# Shaping a nanobody against Glutaredoxin-8

The starting design is a 113-residue nanobody with no reliably predicted position on its target, the yeast protein Glutaredoxin-8. All structures and binding changes here come from computer prediction, not laboratory measurement.

Target sequence: MSSKLDIARDLVSKNKFFQLTAAWCPDCVYTYRIYDKFGIKSKFAFFDVADLDRRSREYQEYRDAFTKVAGGVTNLPTVFVNGKFWATEAEFLKWEKNGTLEQEFKKVGLL

Starting nanobody: DVQLQASGGGSVQAGGSLRLSCVASQNISDFNTIGWYRQVPGSQRERVALIIFGVPFYAGSVEGRFTISRDNAKNSIYLQMNNLKPEDSAVYYCRAKKADEYWGQGTQVTVSS

A model of the two together, with the target as the first chain:
């Protein structure tokens, strides 16, 4: 059987745009609104940890696995592009404030 | 758009079995999360069994009794329910999710003691 780390690595590598996310997370909901605005939400593979029991060993094991793949980033959302950690909500907030969201999305092929 | 059609519900005595089916209008391999939820009147829908990126998960109350499966060739999701108990009575909904989520119309399961 594959470990949770092996599963997380595989998911991040095989999906060009991948987001570790949670429906109960306000920062994740923020990114959904941005993605809807630019019509790019459907380009993402979302692993939504709200589908797991937050108190379960499985939840914590997947959170730990994706944190390792992200090089220690624990934020939700954790966004990966081309198999590599790319952004959290902090980057989207900065880009929105600076008016550079479209530019950044174009750089990675979201637009 | 994606349509999900749930079926297989019915009435059964405690200890019995039922198999629920959910047929999708598109390839179910396109979805990251597929599965079954249930709801009794006055309560929120609760998770029963999911497949998340190919890995099955079960609510503790059904583990060992229910088995979720998929048949990609038939675009179908199944829930085999064995050793049914009166507390399993609910409307069962199938769900498929990628960026957006889609729900079936529900199928009633009634387990009498």
């Amino acid at each position: 059987m594959s470990s949770k780390l092996d599963i997380a690595r595989d998911l991040v590598s095989k999906n060009k745009f991948f987001q570790l996310t949670a429906a109960w997370c306000p920062d994740c909901v923020y990114t959904y609104r941005i993605y809807d605005k630019f019509g790019i939400k459907s380009k993402f593979a979302f692993f939504d940890v709200a589908d797991l029991d937050r108190r379960s060993r499985e939840y914590q094991e997947y959170r730990d696995a994706f944190t390792k793949v992200a090089g220690g980033v624990t934020n939700l959302p954790t966004v990966f592009v081309n198999g590599k950690f790319w952004a959290t909500e902090a980057e989207f907030l900065k880009w929105e404030k600076n008016g550079t969201l479209e530019q950044e999305f174009k750089k990675v092929g979201l637009l | 758009d994606v349509q999900l059609q749930a079926s297989g519900g019915g009435s059964v005595q405690a200890g019995g079995s039922l198999r629920l089916s959910c047929v999708a209008s598109q390839n179910i391999s396109d979805f990251n999360t597929i599965g079954w939820y249930r709801q009794v009147p006055g309560s929120q829908r609760e998770r029963v069994a999911l497949i998340i990126f190919g890995v099955p998960f079960y609510a503790g109350s059904v583990e060992g009794r229910f088995t979720i499966s998929r048949d990609n060739a038939k675009n179908s999701i199944y829930l085999q329910m064995n050793n049914l108990k009166p507390e399993d009575s609910a409307v069962y909904y199938c769900r498929a999710k990628k960026a957006d989520e889609y729900w079936g119309q529900g199928t009633q399961v009634t387990v009498s003691s």

Residues are numbered sequentially along each chain, not by an antibody scheme. Each mutant is compared with the parent sequence, meaning the best design so far.

## The CDR3 and CDR2 loops

K97Y replaces the nanobody's Lys97, a CDR3 residue with no assignable contacts yet. Our model estimates that it diminishes binding. The complex stays uncertain, so contacts cannot explain the loss, and lysine is retained.

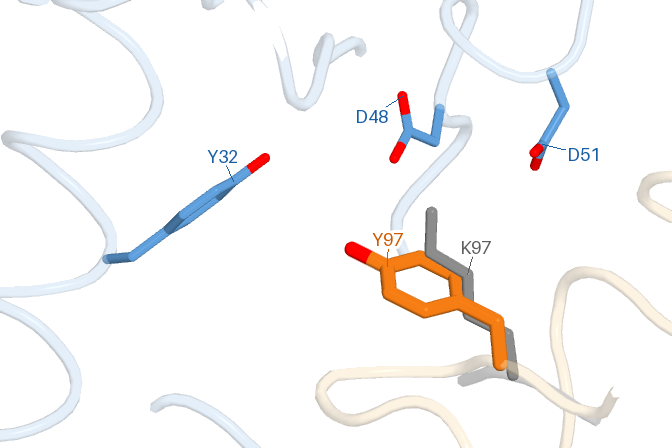
K97Y, with the old side chain in gray, the new one in orange, and target Tyr32, Asp48 and Asp51 in blue. In every panel, a dashed line is a polar contact in that particular model; some don't hold up in repeat predictions, and the text doesn't count them.

I52M changes Ile52 in CDR2, which also lacks defined partners. Of the two sequences, the mutant is by far the better predicted binder. The nanobody now adopts a definite position, with Met52 against target Phe47, Asp48 and Leu52. A flexible, unbranched chain may fit this partly hydrophobic patch better than isoleucine does. I52M enters the parent sequence.

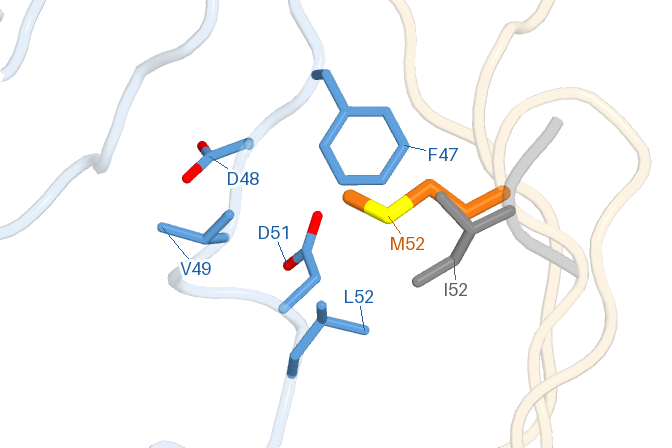
I52M beside target Phe47, Asp48, Asp51 and Leu52.

## Along the target strand from Ala45 to Phe47

F53N alters CDR2's Phe53, which lies against target Leu11, Phe18, Ala45, Phe46 and Phe47. Predicted affinity is far lower than for the parent sequence. Asn53 reaches only Leu11 and Phe47, although the nanobody's Asn32 gains contact with Ala45 and Phe46, including a hydrogen bond to the Phe46 backbone. Asparagine is probably too short at position 53 to cover the strand.

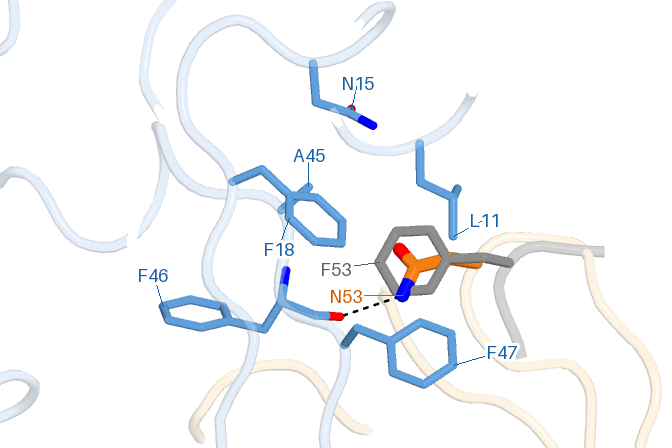
F53N with target Leu11, Phe18 and Ala45 to Phe47.

N32K puts a positive charge in CDR1, where Asn32 only grazes target Ala45 and Phe46. Introducing it is expected to lower binding. Lys32 finds no lasting partner, which suggests that this spot offers little to a long, charged side chain.

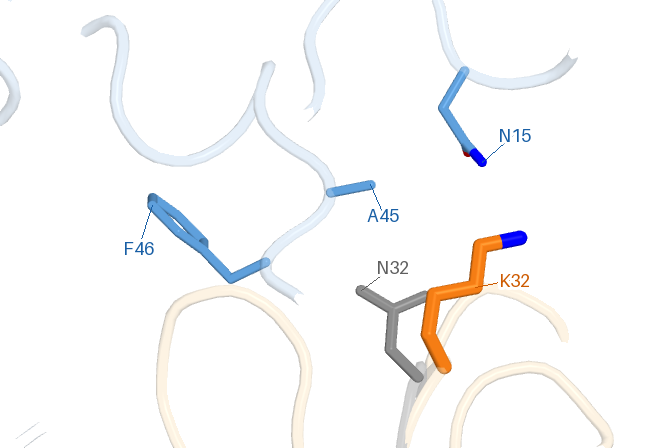
N32K near target Asn15, Ala45 and Phe46.

F53A removes the CDR2 ring that spans target Leu11, Phe18 and the strand. The model estimates that this greatly weakens binding. The nanobody loses its defined placement, plausibly because a methyl group leaves most of that surface uncovered.

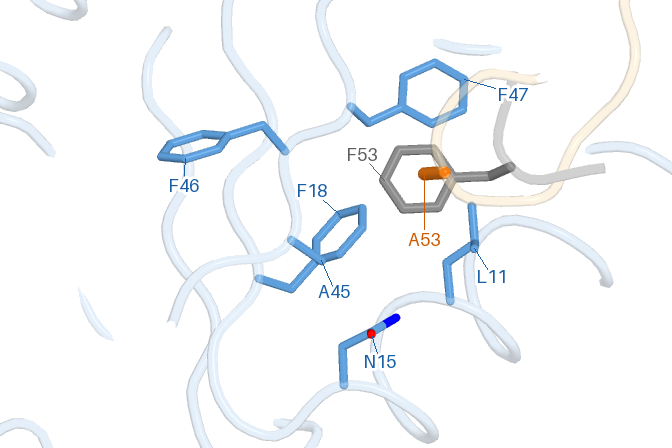
F53A with target Leu11, Phe18 and Ala45 to Phe47.

## Around target Asp51

L50Y enlarges CDR2's Leu50, which rests on target Asp51. Between parent sequence and mutant, the prediction strongly favors the parent. No dependable arrangement emerges with Tyr50, perhaps because the ring needs more room than is available.

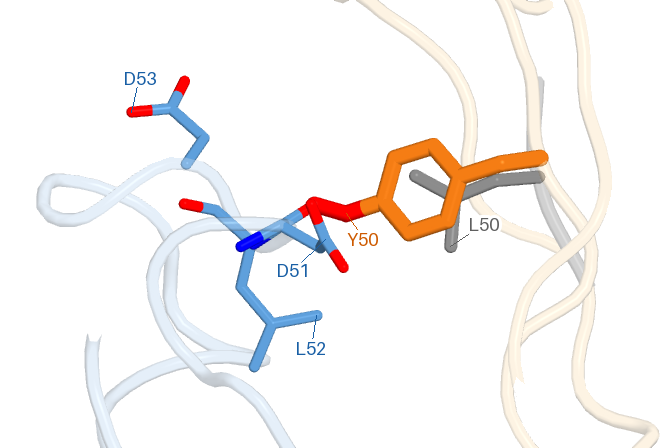
L50Y beside target Asp51, Leu52 and Asp53.

R95H replaces CDR3's Arg95, which forms a salt bridge with target Asp51. Computed affinity falls far below that of the parent sequence. The placement again becomes uncertain. Histidine is shorter and mostly uncharged at neutral pH, so it probably cannot sustain the charge pairing.

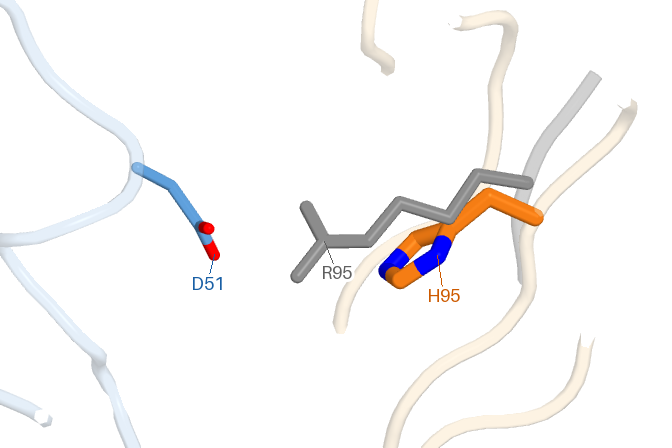
R95H next to target Asp51.

## Near target Phe46 and the end of CDR1

N32F places a ring where CDR1's Asn32 brushes target Ala45 and Phe46. It is predicted to leave binding about the same. Phe32 lies against target Phe44, Ala45 and Phe46, but the added contact brings no clear benefit, and asparagine stays.

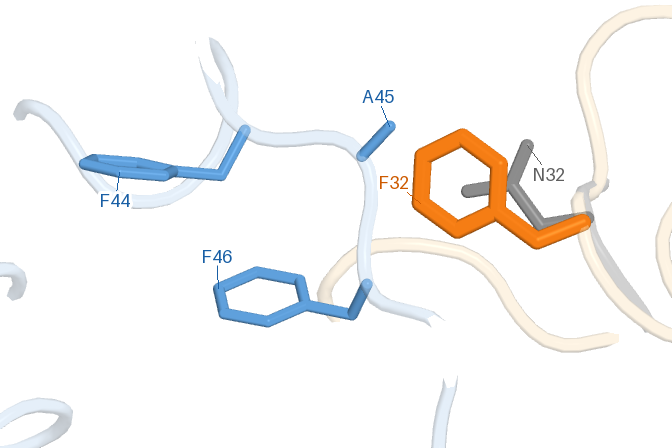
N32F with target Phe44, Ala45 and Phe46.

A99Y extends CDR3's Ala99, which touches target Lys41. Our model estimates that it boosts binding. Tyr99 meets target Lys41, Ser42 and Phe46 and hydrogen-bonds to the Ser42 backbone, while the nanobody's Phe53 loses touch with target Phe18. The gain likely comes from tyrosine's reach and its pairing of a ring with a polar tip. A99Y is carried forward.

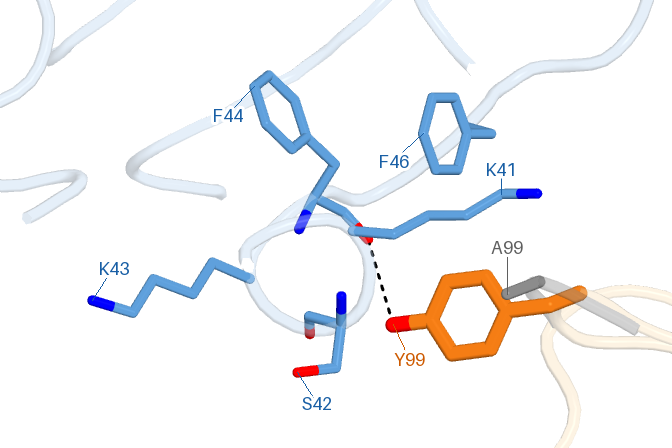
A99Y beside target Lys41, Ser42 and Phe46.

I34V trims CDR1's Ile34, which has no persistent contact with the target. Neither sequence is the clearly better predicted binder. Val34 also stays off the interface, which probably explains the tie, and isoleucine is kept.

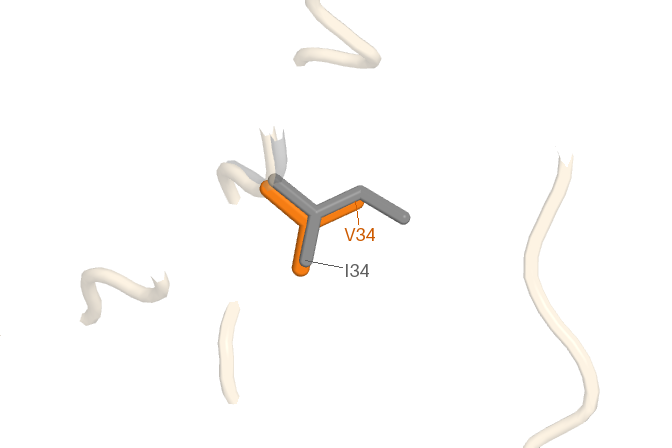
I34V, with no target residue near enough to be drawn.

## Beside target Glu58

F57K changes CDR2's Phe57, which sits against target Leu52 and the helical residues Glu58 and Tyr62. Modelled affinity is lower than for the parent sequence. Lys57 still touches Leu52 and forms a salt bridge with Glu58, but loses Tyr62. The charge pair may not repay the cost of restraining lysine and stripping away its water.

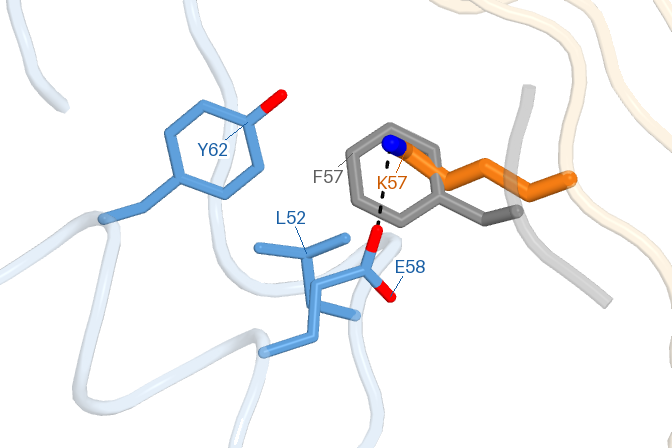
F57K with target Leu52, Glu58 and Tyr62.

F57S exchanges the same ring, with its contacts to target Leu52, Glu58 and Tyr62, for serine. Introducing it is expected to raise binding. Ser57 gives up the packing and hydrogen-bonds to Glu58. Since lysine also engages Glu58, the advantage may lie in doing so with a compact, neutral side chain. F57S joins the parent sequence.

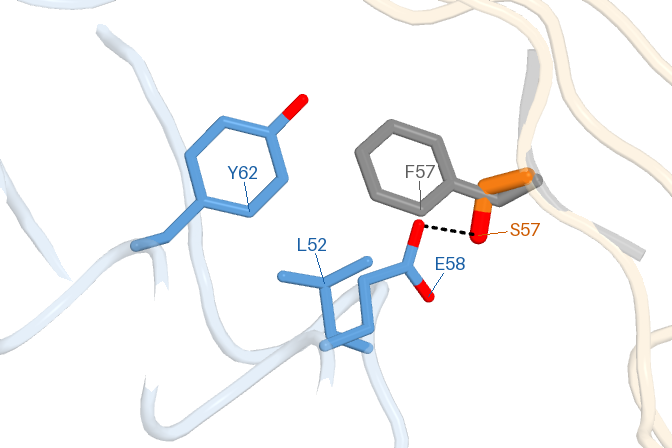
F57S with target Leu52, Glu58 and Tyr62.

## Across the target strand and the Asp51 patch

F53W enlarges CDR2's Phe53, which now touches target Leu11, Ala45, Phe46 and Phe47. The model estimates essentially unchanged binding. Trp53 keeps these partners and adds a hydrogen bond to the Phe46 backbone. Either ring seems to cover the strand adequately, and the mutation is not adopted.

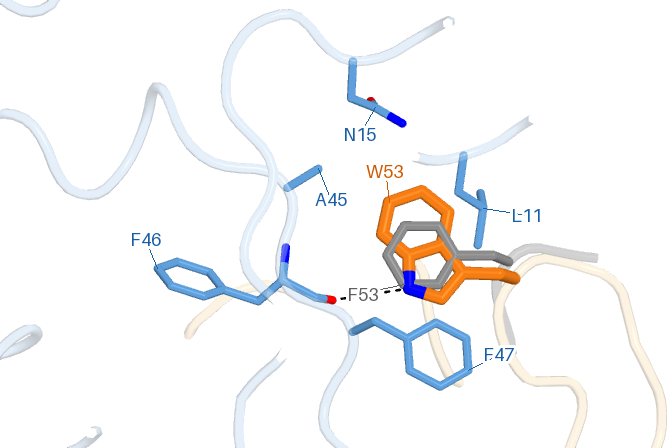
F53W near target Leu11 and Ala45 to Phe47.

L50Y returns in the updated parent sequence, where the nanobody's Leu50 still rests on target Asp51. Of the two, the parent is much the better predicted binder. Tyr50 leaves Asp51 to touch target Leu52 and hydrogen-bond to Glu58. Elsewhere, nanobody Arg47 bonds to the Asp51 backbone, and nanobody Met52 and Lys97 meet target Asp48 and Asp51, respectively. These new contacts may reflect an interface displaced by the ring.

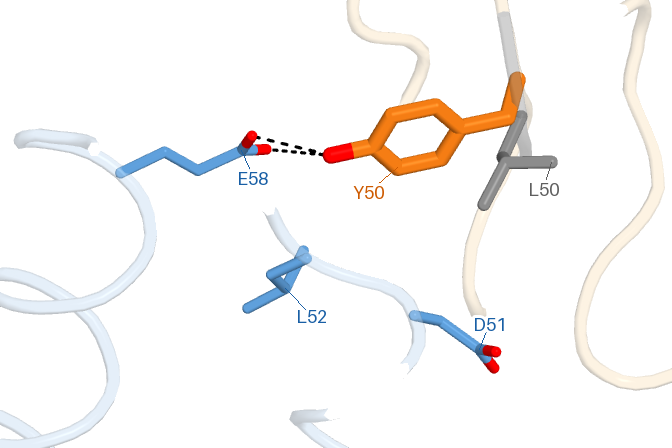
L50Y beside target Asp51, Leu52 and Glu58.

M52L puts a branched side chain where CDR2's Met52 currently touches target Phe47, Asp51 and Leu52. Predicted affinity drops relative to the parent sequence. Leucine keeps the hydrophobic partners but misses Asp51, suggesting that methionine's reach matters.

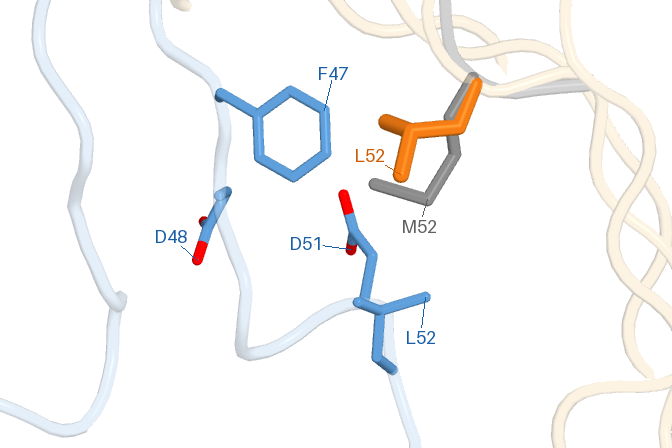
M52L with target Phe47, Asp48, Asp51 and Leu52.

F53R substitutes arginine for the CDR2 ring lying on target Leu11 and Ala45 to Phe47. Introducing it is predicted to raise binding. Arg53 loses Leu11 but still covers the strand. In CDR1, Asn32 gains packing and a backbone hydrogen bond with target Phe46, and Thr33 hydrogen-bonds to target Asp51. Position 53 thus appears to need reach more than aromaticity. The CDR1 bonds may help, although F53N shows that the Asn32 bond is not enough by itself. F53R is carried forward.

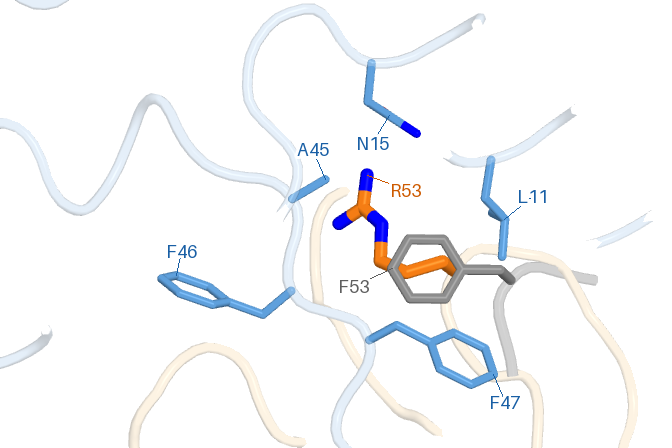
F53R near target Leu11, Asn15 and Ala45 to Phe47.

M52L is now tested alongside Arg53, with the nanobody's Met52 still on target Phe47, Asp51 and Leu52. Our model estimates that it diminishes binding. Leucine again misses Asp51, and new packing between nanobody Lys97 and target Asp48 apparently does not compensate.

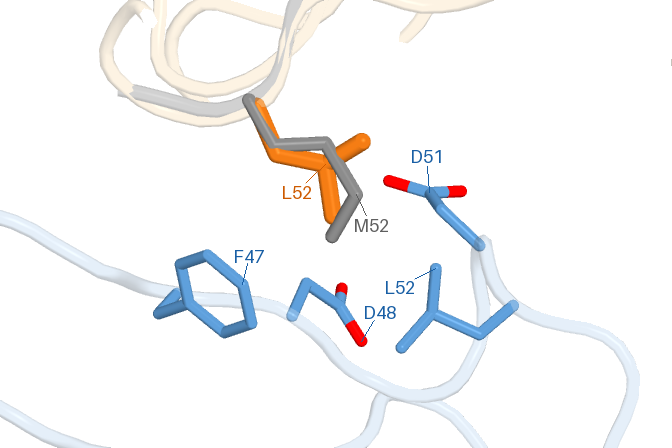
M52L beside target Phe47, Asp48, Asp51 and Leu52.

N32W replaces CDR1's Asn32, which now lies against target Phe46 and hydrogen-bonds to its backbone. The parent sequence is by far the better predicted binder of the pair. Trp32 touches Phe46 without that bond, while nanobody Tyr99 picks up target Tyr32. Phenylalanine is tolerated in an earlier parent lacking the bond, so losing it may matter here, as may tryptophan's greater bulk.

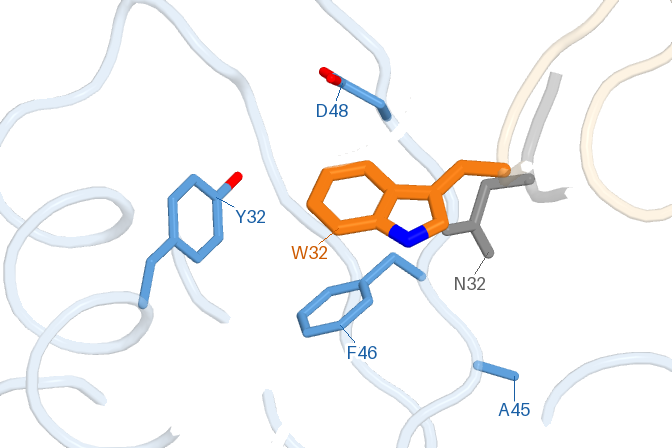
N32W with target Tyr32, Ala45, Phe46 and Asp48.

## The whole interface

The best design is I52M/F53R/F57S/A99Y. It has a confidently modelled interface and is predicted to bind far better than the starting nanobody.

Final sequence: DVQLQASGGGSVQAGGSLRLSCVASQNISDFNTIGWYRQVPGSQRERVALIMRGVPSYAGSVEGRFTISRDNAKNSIYLQMNNLKPEDSAVYYCRAKKYDEYWGQGTQVTVSS

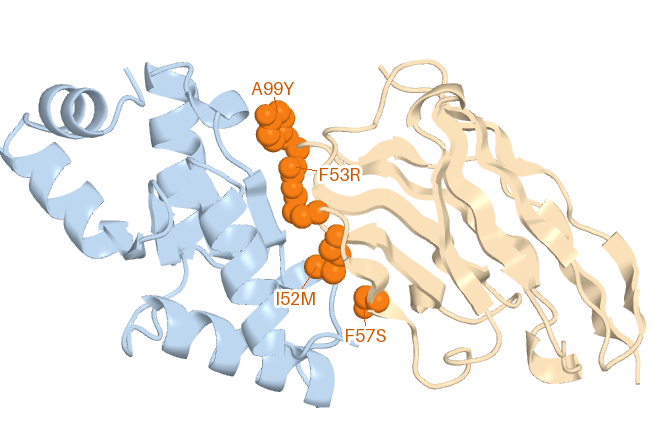
The final complex, with the target in pale blue, the nanobody in pale orange, and the I52M/F53R/F57S/A99Y side chains as orange spheres.

The predictions favor long side chains over the target strand and its neighbors. Nanobody position 52 does best with methionine, which spans target Phe47, Asp51 and Leu52. Position 53 needs to cover target Ala45 to Phe47, with arginine preferred to phenylalanine or tryptophan. Around these, nanobody Tyr99 and Asn32 both touch target Phe46 and bond to the target backbone, while Val55 covers target Ile7 and Leu11.

The target's acidic residues are met by positive or polar partners. Nanobody Arg95 pairs with Asp51, Lys97 pairs with Asp48 and Asp51, and a small Ser57 bonds to Glu58. Nanobody Thr33 and framework Arg47 also engage Asp51 and Glu58, respectively, although they, like Val55, are untested by mutation.

The predictions argue against short side chains at nanobody position 53, branched ones at 52, tyrosine in place of Leu50 or Lys97, histidine at 95, lysine at 32 or 57, and tryptophan at 32. Extra contacts alone do not assure better predicted binding, so each is best weighed against what the old residue supplies.